Reading a nanobody interface with a bacterial SH3b domain

The target is an SH3b domain-containing protein from Streptomyces, possibly just one domain of it: MALRSAPNRGSQIIRFAHRGDAVSIFCKTGGETVQGNPLWYLLTDGTWAWGAARYIDTIGPAPRWC

The starting binder is a nanobody (VHH): QVQLAESGGGLVQAGGSLRLSCAASGRTDSIIVMGWFRQAPGKERDFVAGIYWSSGFIYYADSVKGRFTITRDNYKNTLYLQMDSLKPEDTAVYYCKGMARTPDYRDSYQVWGQGTLVTVSS

Backbone model:
């Protein structure tokens, strides 16, 4: 999946994450709706990129709001 | 645009404390997120702690929870990292990183400081 510079699919692609990659979530916010899900996660793994929550399965406690 | 300058690194004994500063300058009203990363010799750069600037929401890596405290001074546009109960494994170059809005508000860019060395001796 594309990880982006803003919580929408029109922003720059910073990097890609592959299925099965582990990512660390900083916080969540609303953004462009992707397949019925308006949530985006801000990630911490060497970048501050946004990923659409639709494509990210969380492990452990639910992410906090930004 | 936004520039970051770290200070406060040095040599400290295990169990000791140190406070890092990261001064932001330029278009500081565009800052979205600021935080700290660190890179130990031979390792990748790891997230330490960060703050979402507008809300004040703070997140810590598990390895530093309870020992490190992030704070800020909005007047000085400065981010601090108070490091207590330091361990030799905390030895690293500590980098301040920011994410800021582009002038048109449609996108963002990221900026790194130059780093400040923290050495924790046993």
């Amino acid at each position: 999946m594309a990880l982006r510079s803003a919580p929408n699919r029109g922003s720059q692609i910073i990097r890609f994450a592959h299925r099965g990659d582990a990512v660390s979530i900083f916080c969540k916010t609303g953004g462009e709706t992707v397949q019925g899900n308006p949530l985006w996660y801000l990630l911490t793994d060497g970048t501050w990129a946004w990923g659409a929550a639709r494509y990210i399965d969380t492990i452990g406690p639910a992410p906090r709001w930004c | 645009q936004v520039q970051l300058a770290e200070s406060g690194g040095g040599l400290v004994q295990a169990g000791g404390s140190l406070r890092l500063s990261c001064a932001a300058s330029g278009r500081t009203d565009s800052i979205i997120v600021m935080g700290w990363f660190r890179q130990a010799p031979g390792k990748e750069r790891d997230f330490v702690a960060g703050i979402y600037w507008s809300s004040g929401f703070i997140y810590y890596a598990d390895s530093v929870k309870g020992r490190f405290t992030i704070t800020r001074d909005n007047y000085k546009n400065t981010l601090y990292l108070q490091m207590d109960s330091l361990k030799p494994e905390d030895t690293a170059v500590y980098y301040c990183k920011g994410m800021a809005r582009t002038p048109d508000y449609r996108d963002s860019y990221q900026v790194w400081g130059q780093g400040t060395l923290v050495t924790v001796s046993s």

The site combines target strand residues, including F26, C27, L42 and W50, with loop residues such as S5, S11, Q12, T44, G46, T47, W48, R64 and C66. Residues are numbered sequentially along each chain, without an antibody numbering scheme. All structures and changes in binding described here come from a computer model that rates predicted interfaces, and none is measured.

At the start, the nanobody's V33, F37, K97, M99 and Q110 surround the target's W48. In CDR2, F57 and Y59 rest against target F26, Y52 meets L42 and C66, and S55 hydrogen-bonds to the C66 backbone. In CDR3, D107 and S108 form hydrogen bonds with the target loop carrying S5 and Q12. Each variant is made from, and compared with, the best design so far, called the template.

The first variant carries G35Q in CDR1, and predicted affinity falls sharply. The glycine only grazes the target's W48, and with glutamine the model finds no convincing bound arrangement. Glycine has no side chain, so a plausible reading is that glutamine needs room that is unavailable beside the tryptophan.

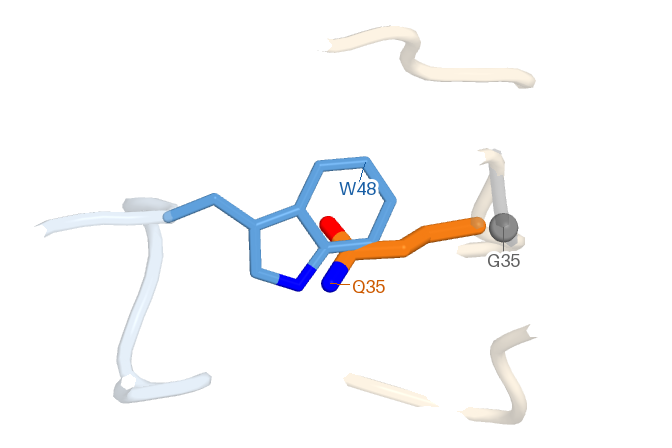
G35Q is laid onto the template's pose near W48, with the old side chain in gray, the new one in orange and target residues in blue. Here and below, any dashes link polar atoms that lie close in one sampled model; the text counts only contacts that most of the models share.

Next come Y59G in CDR2 and Y105R in CDR3, and this variant is predicted to bind much more tightly. Y59 lies against the target's F26, whereas G59 hardly reaches it. Position 105 has no lasting target contact as either residue. Elsewhere, binder V33 trades F26 for L42, F37 gains T47, Y52 gains W50, and K97 stops packing against W48. Removing the tyrosine may let the nanobody settle differently, but the two replacements arrive together, so neither can take the credit. Both enter the template.

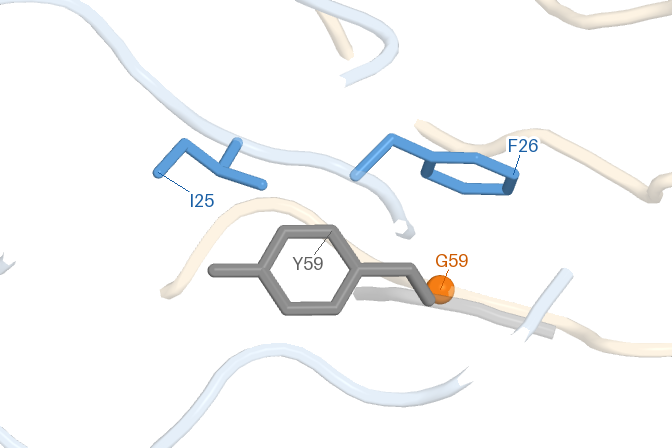
Y59G is shown with target residues I25 and F26.

With K97T in CDR3, predicted affinity rises. In the template, the lysine touches and hydrogen-bonds to the target's T47, and its backbone bonds to W48. Threonine instead packs against W48, while the binder's framework residue W112 picks up a contact with T47. A short side chain may fit this crowded spot better than a long, charged one, even at the price of hydrogen bonds. T97 is carried forward.

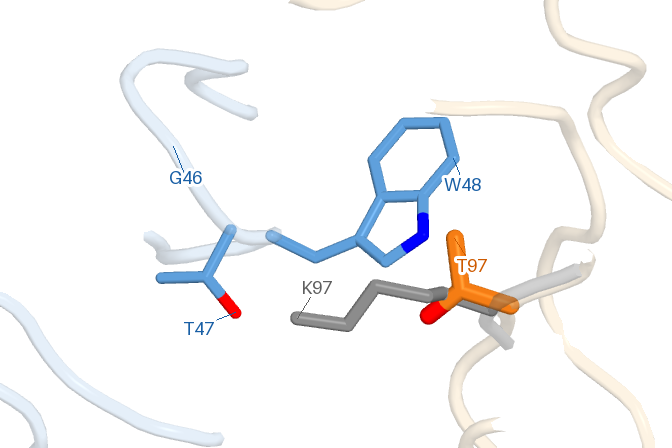
K97T is shown with target residues G46, T47 and W48.

Combining G35W in CDR1 with G98K in CDR3 gives a variant that ranks far lower. Both glycines sit at the very edge of contact with the target's W48, and after the replacements no reliable pose emerges. Crowding is a likely cause, in line with G35Q, although this pair cannot show what K98 does by itself.

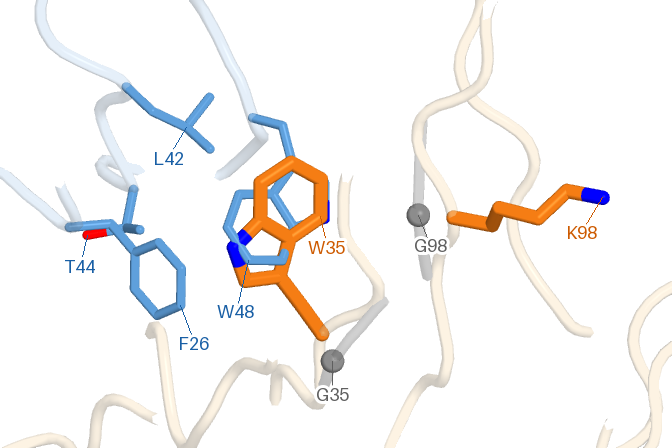
G35W and G98K are laid onto the template's pose beside target residues F26, L42, T44 and W48.

G50V, in CDR2, makes predicted affinity decrease steeply. G50 lightly brushes the target's F26 and W48, and the valine variant cannot be placed on the target with confidence. A hydrophobic side chain might seem a natural partner for two aromatic rings, but valine branches close to the backbone and may prevent their close approach.

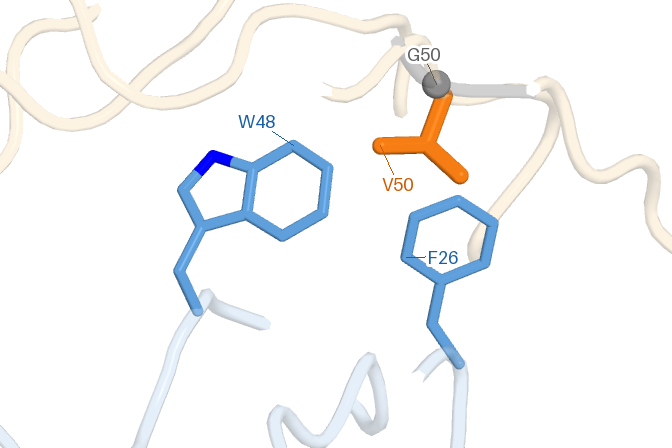
G50V is shown with target residues F26 and W48.

The CDR2 pair G50F and G59K is far inferior by the score. Locally the contacts look attractive: F50 packs against the target's F26 and W48, and K59 lies on F26 and hydrogen-bonds to the I25 backbone, where the glycines hardly touch anything. However, binder V33 loses L42, F47 loses W48, and Y52 loses W50. The added bulk seems to make its contacts at the expense of the surrounding ones, though the share due to each replacement is unknown.

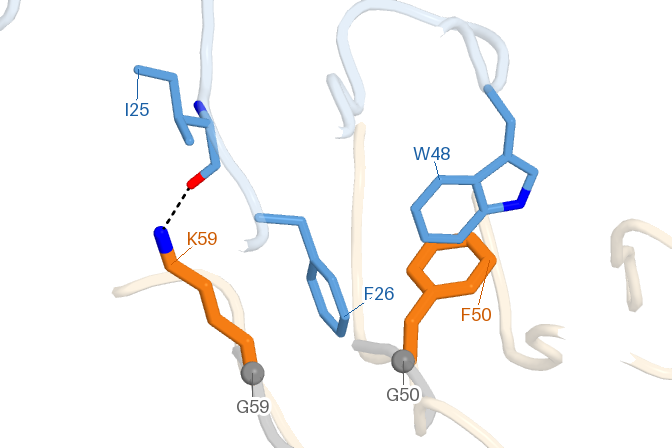
G50F and G59K are shown with target residues I25, F26 and W48.

When T102D and D107H are made together in CDR3, predicted affinity falls. Position 102 makes no persistent contact before or after. D107 hydrogen-bonds to the target's S5 and the Q12 backbone and rests against S11, while histidine only skims G10 and S11. A compact carboxylate is well suited to accepting bonds from a serine hydroxyl and a backbone amide. Losing these is the visible explanation, although an effect of D102 cannot be excluded.

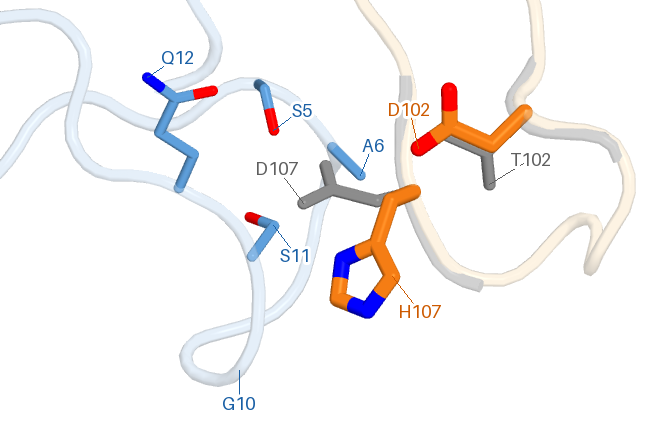
D107H, from the variant that also carries T102D, is shown with target residues S5, A6, G10, S11 and Q12.

A variant with G98Y and S108D, both in CDR3, is predicted to bind much more weakly. Tyrosine makes no more contact with the target's W48 than glycine does. D108 touches S5 and A6 but lacks the serine's hydrogen bond to the S5 backbone. Binder V33 regains F26, while Y52 loses W50 and M99 loses S5. Aspartate normally cannot donate a hydrogen bond as serine can, which may matter here, but bulk at 98 could contribute just as well.

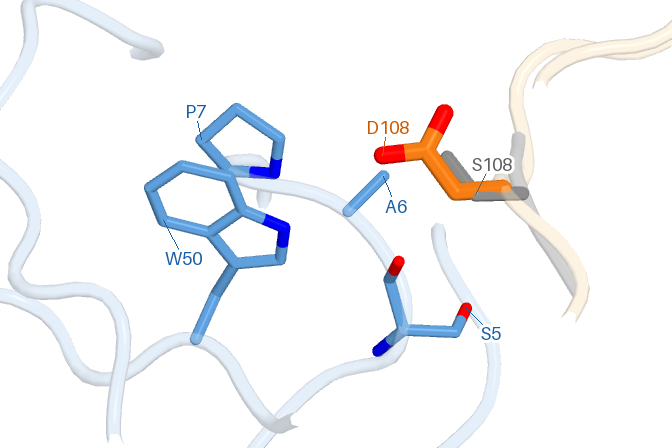
S108D is shown with target residues S5, A6, P7 and W50.

Pairing G50D in CDR2 with D107N in CDR3 sends predicted affinity far down. No trustworthy pose remains, so the new contacts cannot be read. The replacements put a charged group beside the target's F26 and W48 and remove the charge that faces S5 and Q12. Since G50V alone is enough to lose the pose, position 50 is a reasonable suspect, and little can be concluded about asparagine at 107.

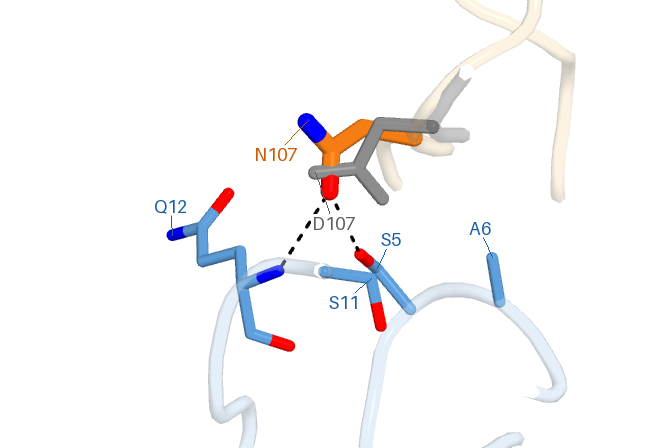
D107N is shown with target residues S5, A6, S11 and Q12.

T97G in CDR3 leaves predicted affinity about the same. The threonine's packing against target W48 gives way to a hydrogen bond from the glycine backbone, and binder F37 loses its contact with T44. This suggests that the benefit of K97T comes more from removing lysine than from anything particular to threonine. The template keeps T97.

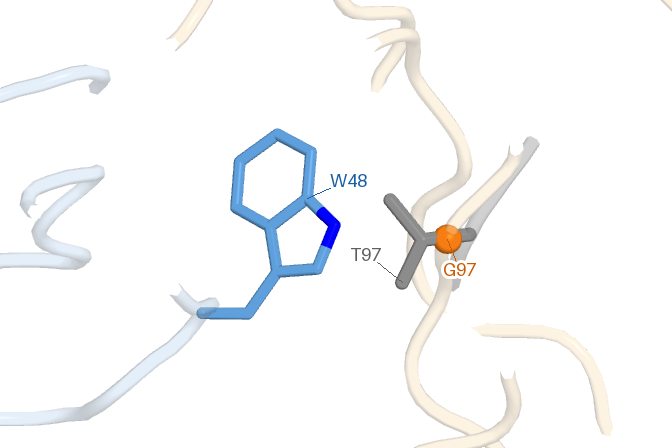
T97G is shown with target residue W48.

On its own, D107H ranks lower than the template. The aspartate's bonds to target S5 and Q12 and its contact with S11 disappear, and histidine finds no stable partner. Binder S108 adds contacts with S5 and Q110 reaches I14, evidently without making up the difference. D107H is therefore enough to lower predicted affinity without T102D, which supports a real role for the aspartate's hydrogen bonds.

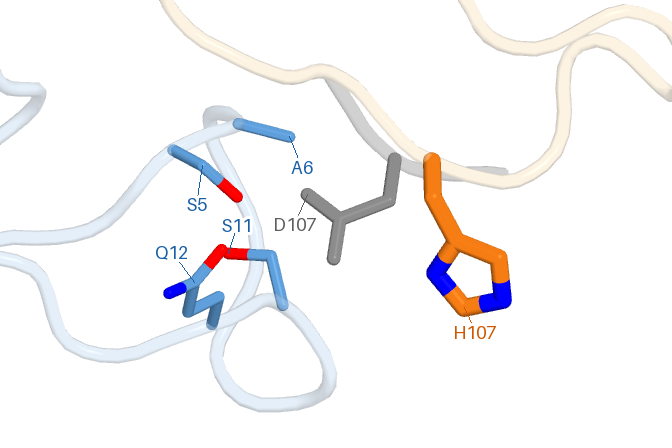
D107H is shown with target residues S5, A6, S11 and Q12.

Making F57N in CDR2 together with D107H produces a large decrease in predicted affinity. F57 packs against the target's F26, C27 and R64. Asparagine instead hydrogen-bonds to the backbone of W65 and C66, and the backbone of binder I58 bonds to R64. H107 retains only the S11 contact. Because the drop exceeds that for D107H alone, the new polar bonds appear to be a poor substitute for an aromatic ring on this largely nonpolar patch.

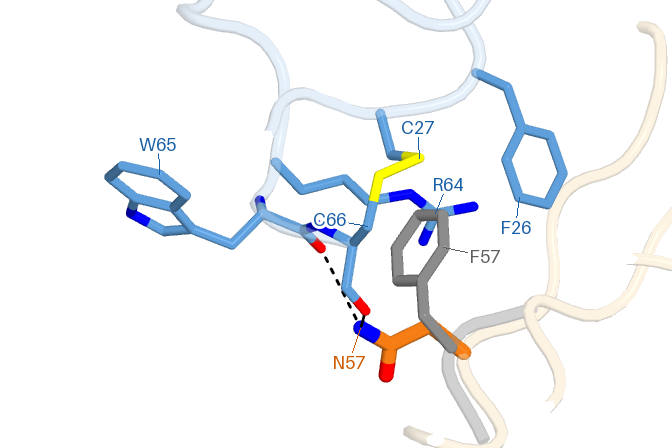
F57N is shown with target residues F26, C27, R64, W65 and C66.

The variant with Y52I in CDR2 and D107K in CDR3 ranks much lower. Y52 spans the target's C27, L42, W50 and C66, whereas isoleucine keeps C27 and C66 and picks up F26. K107 merely brushes A6, with none of the aspartate's bonds. Binder I32, V33 and T97 gain contacts, but F57 comes away from F26 and C27, and F47 from W48. The loss of the tyrosine's reach and the charge reversal could both be costly, and their effects cannot be separated.

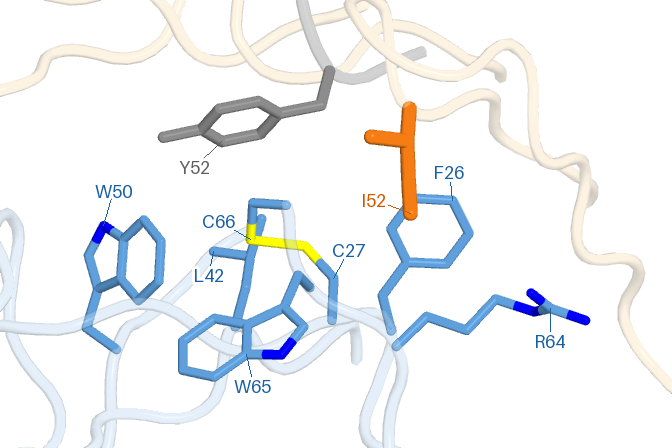
Y52I is shown with target residues F26, C27, L42, W50, R64, W65 and C66.

With S108N and Q110I in CDR3, predicted affinity increases. N108 preserves the hydrogen bond to the target's S5 backbone and adds packing against S5. I110 gives up the glutamine's bonds to T47 and the W48 backbone, but stays against W48 and extends to I14. Binder T97 also gains a hydrogen bond to W48. A nonpolar side chain plausibly suits the space between an isoleucine and a tryptophan, though either replacement could be responsible for the gain. Both join the template.

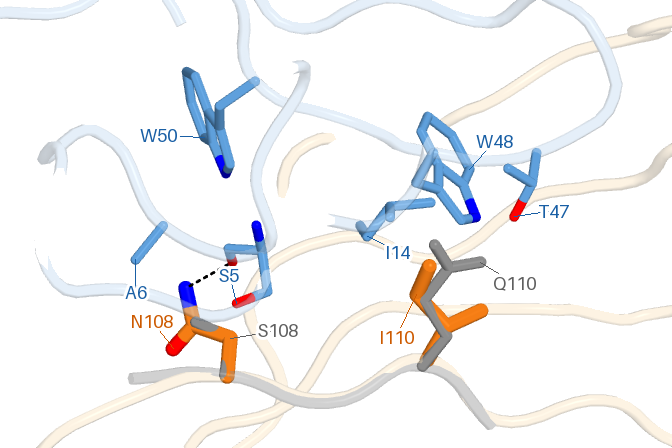
Q110I and S108N are shown with target residues S5, A6, I14, T47, W48 and W50.

Restoring two starting CDR3 residues through T97K and I110Q makes predicted affinity fall a long way. K97 packs against the target's T47 and W48 and bonds to W48 through its backbone. Q110 recovers its bond to the W48 backbone but leaves I14. Binder F37 loses T44, Y52 loses C27, and R45 loses a hydrogen bond to the G46 backbone. N108 evidently cannot offset the two reversions, but since lysine at 97 is already known to rank lower, the value of I110 alone remains open.

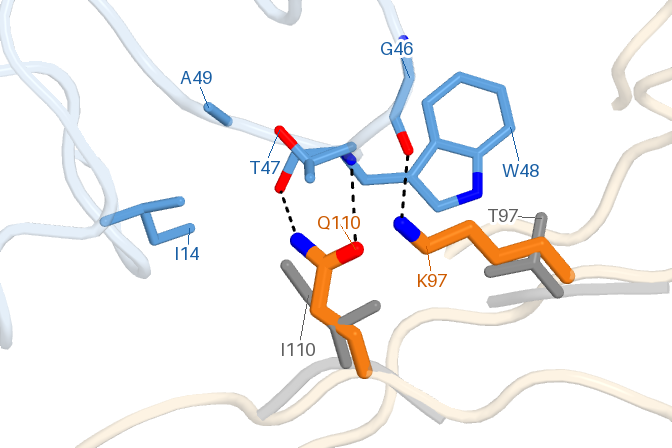
I110Q and T97K are shown with target residues I14, G46, T47, W48 and A49.

G50L in CDR2 is predicted to bind far more weakly. Leucine packs against the target's F26 and W48, which glycine scarcely meets, but the nanobody shifts, and its V33 loses L42 while Y52 loses C27. Every design with valine, phenylalanine, aspartate or leucine at 50 ranks far lower, so the simplest inference is that the preferred pose leaves no room for a side chain of that size.

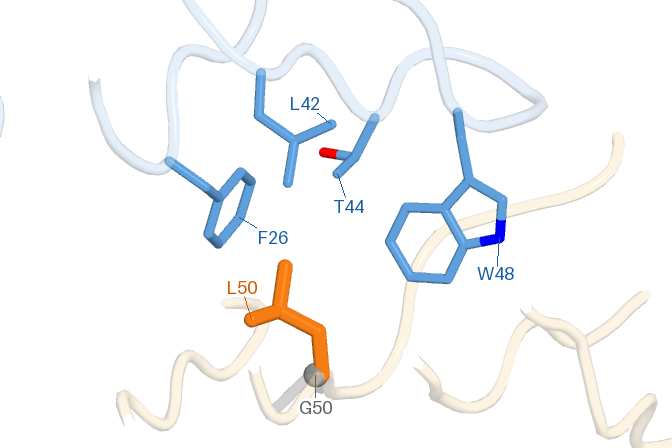
G50L is shown with target residues F26, L42, T44 and W48.

The best design overall carries Y59G, K97T, Y105R, S108N and Q110I, and it ranks far higher than the start, with a confidently predicted interface: QVQLAESGGGLVQAGGSLRLSCAASGRTDSIIVMGWFRQAPGKERDFVAGIYWSSGFIGYADSVKGRFTITRDNYKNTLYLQMDSLKPEDTAVYYCTGMARTPDRRDNYIVWGQGTLVTVSS

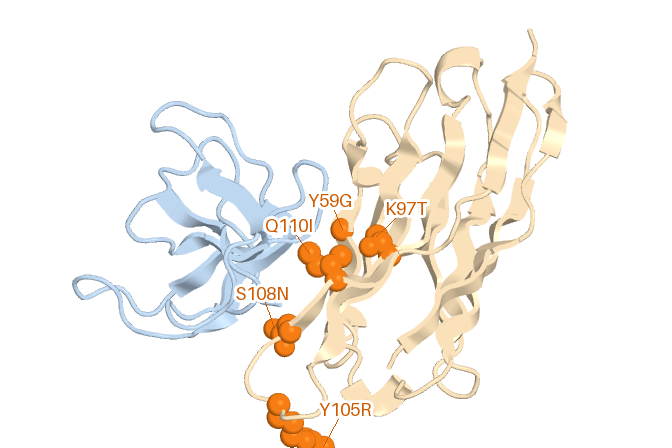
The final complex shows the target in pale blue, the binder in pale orange and the side chains that differ from the start as orange spheres.

The predictions favor a binder that fits closely around the target's W48 and F26. In the best design, binder V33, F37, F47, T97, M99 and I110 enclose W48, with framework R45 and W112 meeting the adjacent G46 and T47. Position 97 does best with a small residue, threonine or glycine, rather than lysine. On the CDR2 side, the model favors aromatic residues: F57 against target F26, C27 and R64 and, less certainly, Y52 across C27, L42, W50 and C66, with S55 bonding to the C66 backbone.

Toward the target's S5, S11 and Q12, the predictions favor aspartate at 107 and appear to favor a neutral hydrogen-bond donor at 108. Isoleucine at 110 and glycine at 59 belong to the best design, although each gain is shared with a second replacement. The clearest things to avoid are filling the space at binder G35 or G50 and giving up the hydrogen bonds of D107. Bulk at G98 is also suspect, though it appears only in paired replacements. On this target, a new contact seems to help the predicted affinity only when the surrounding packing survives it.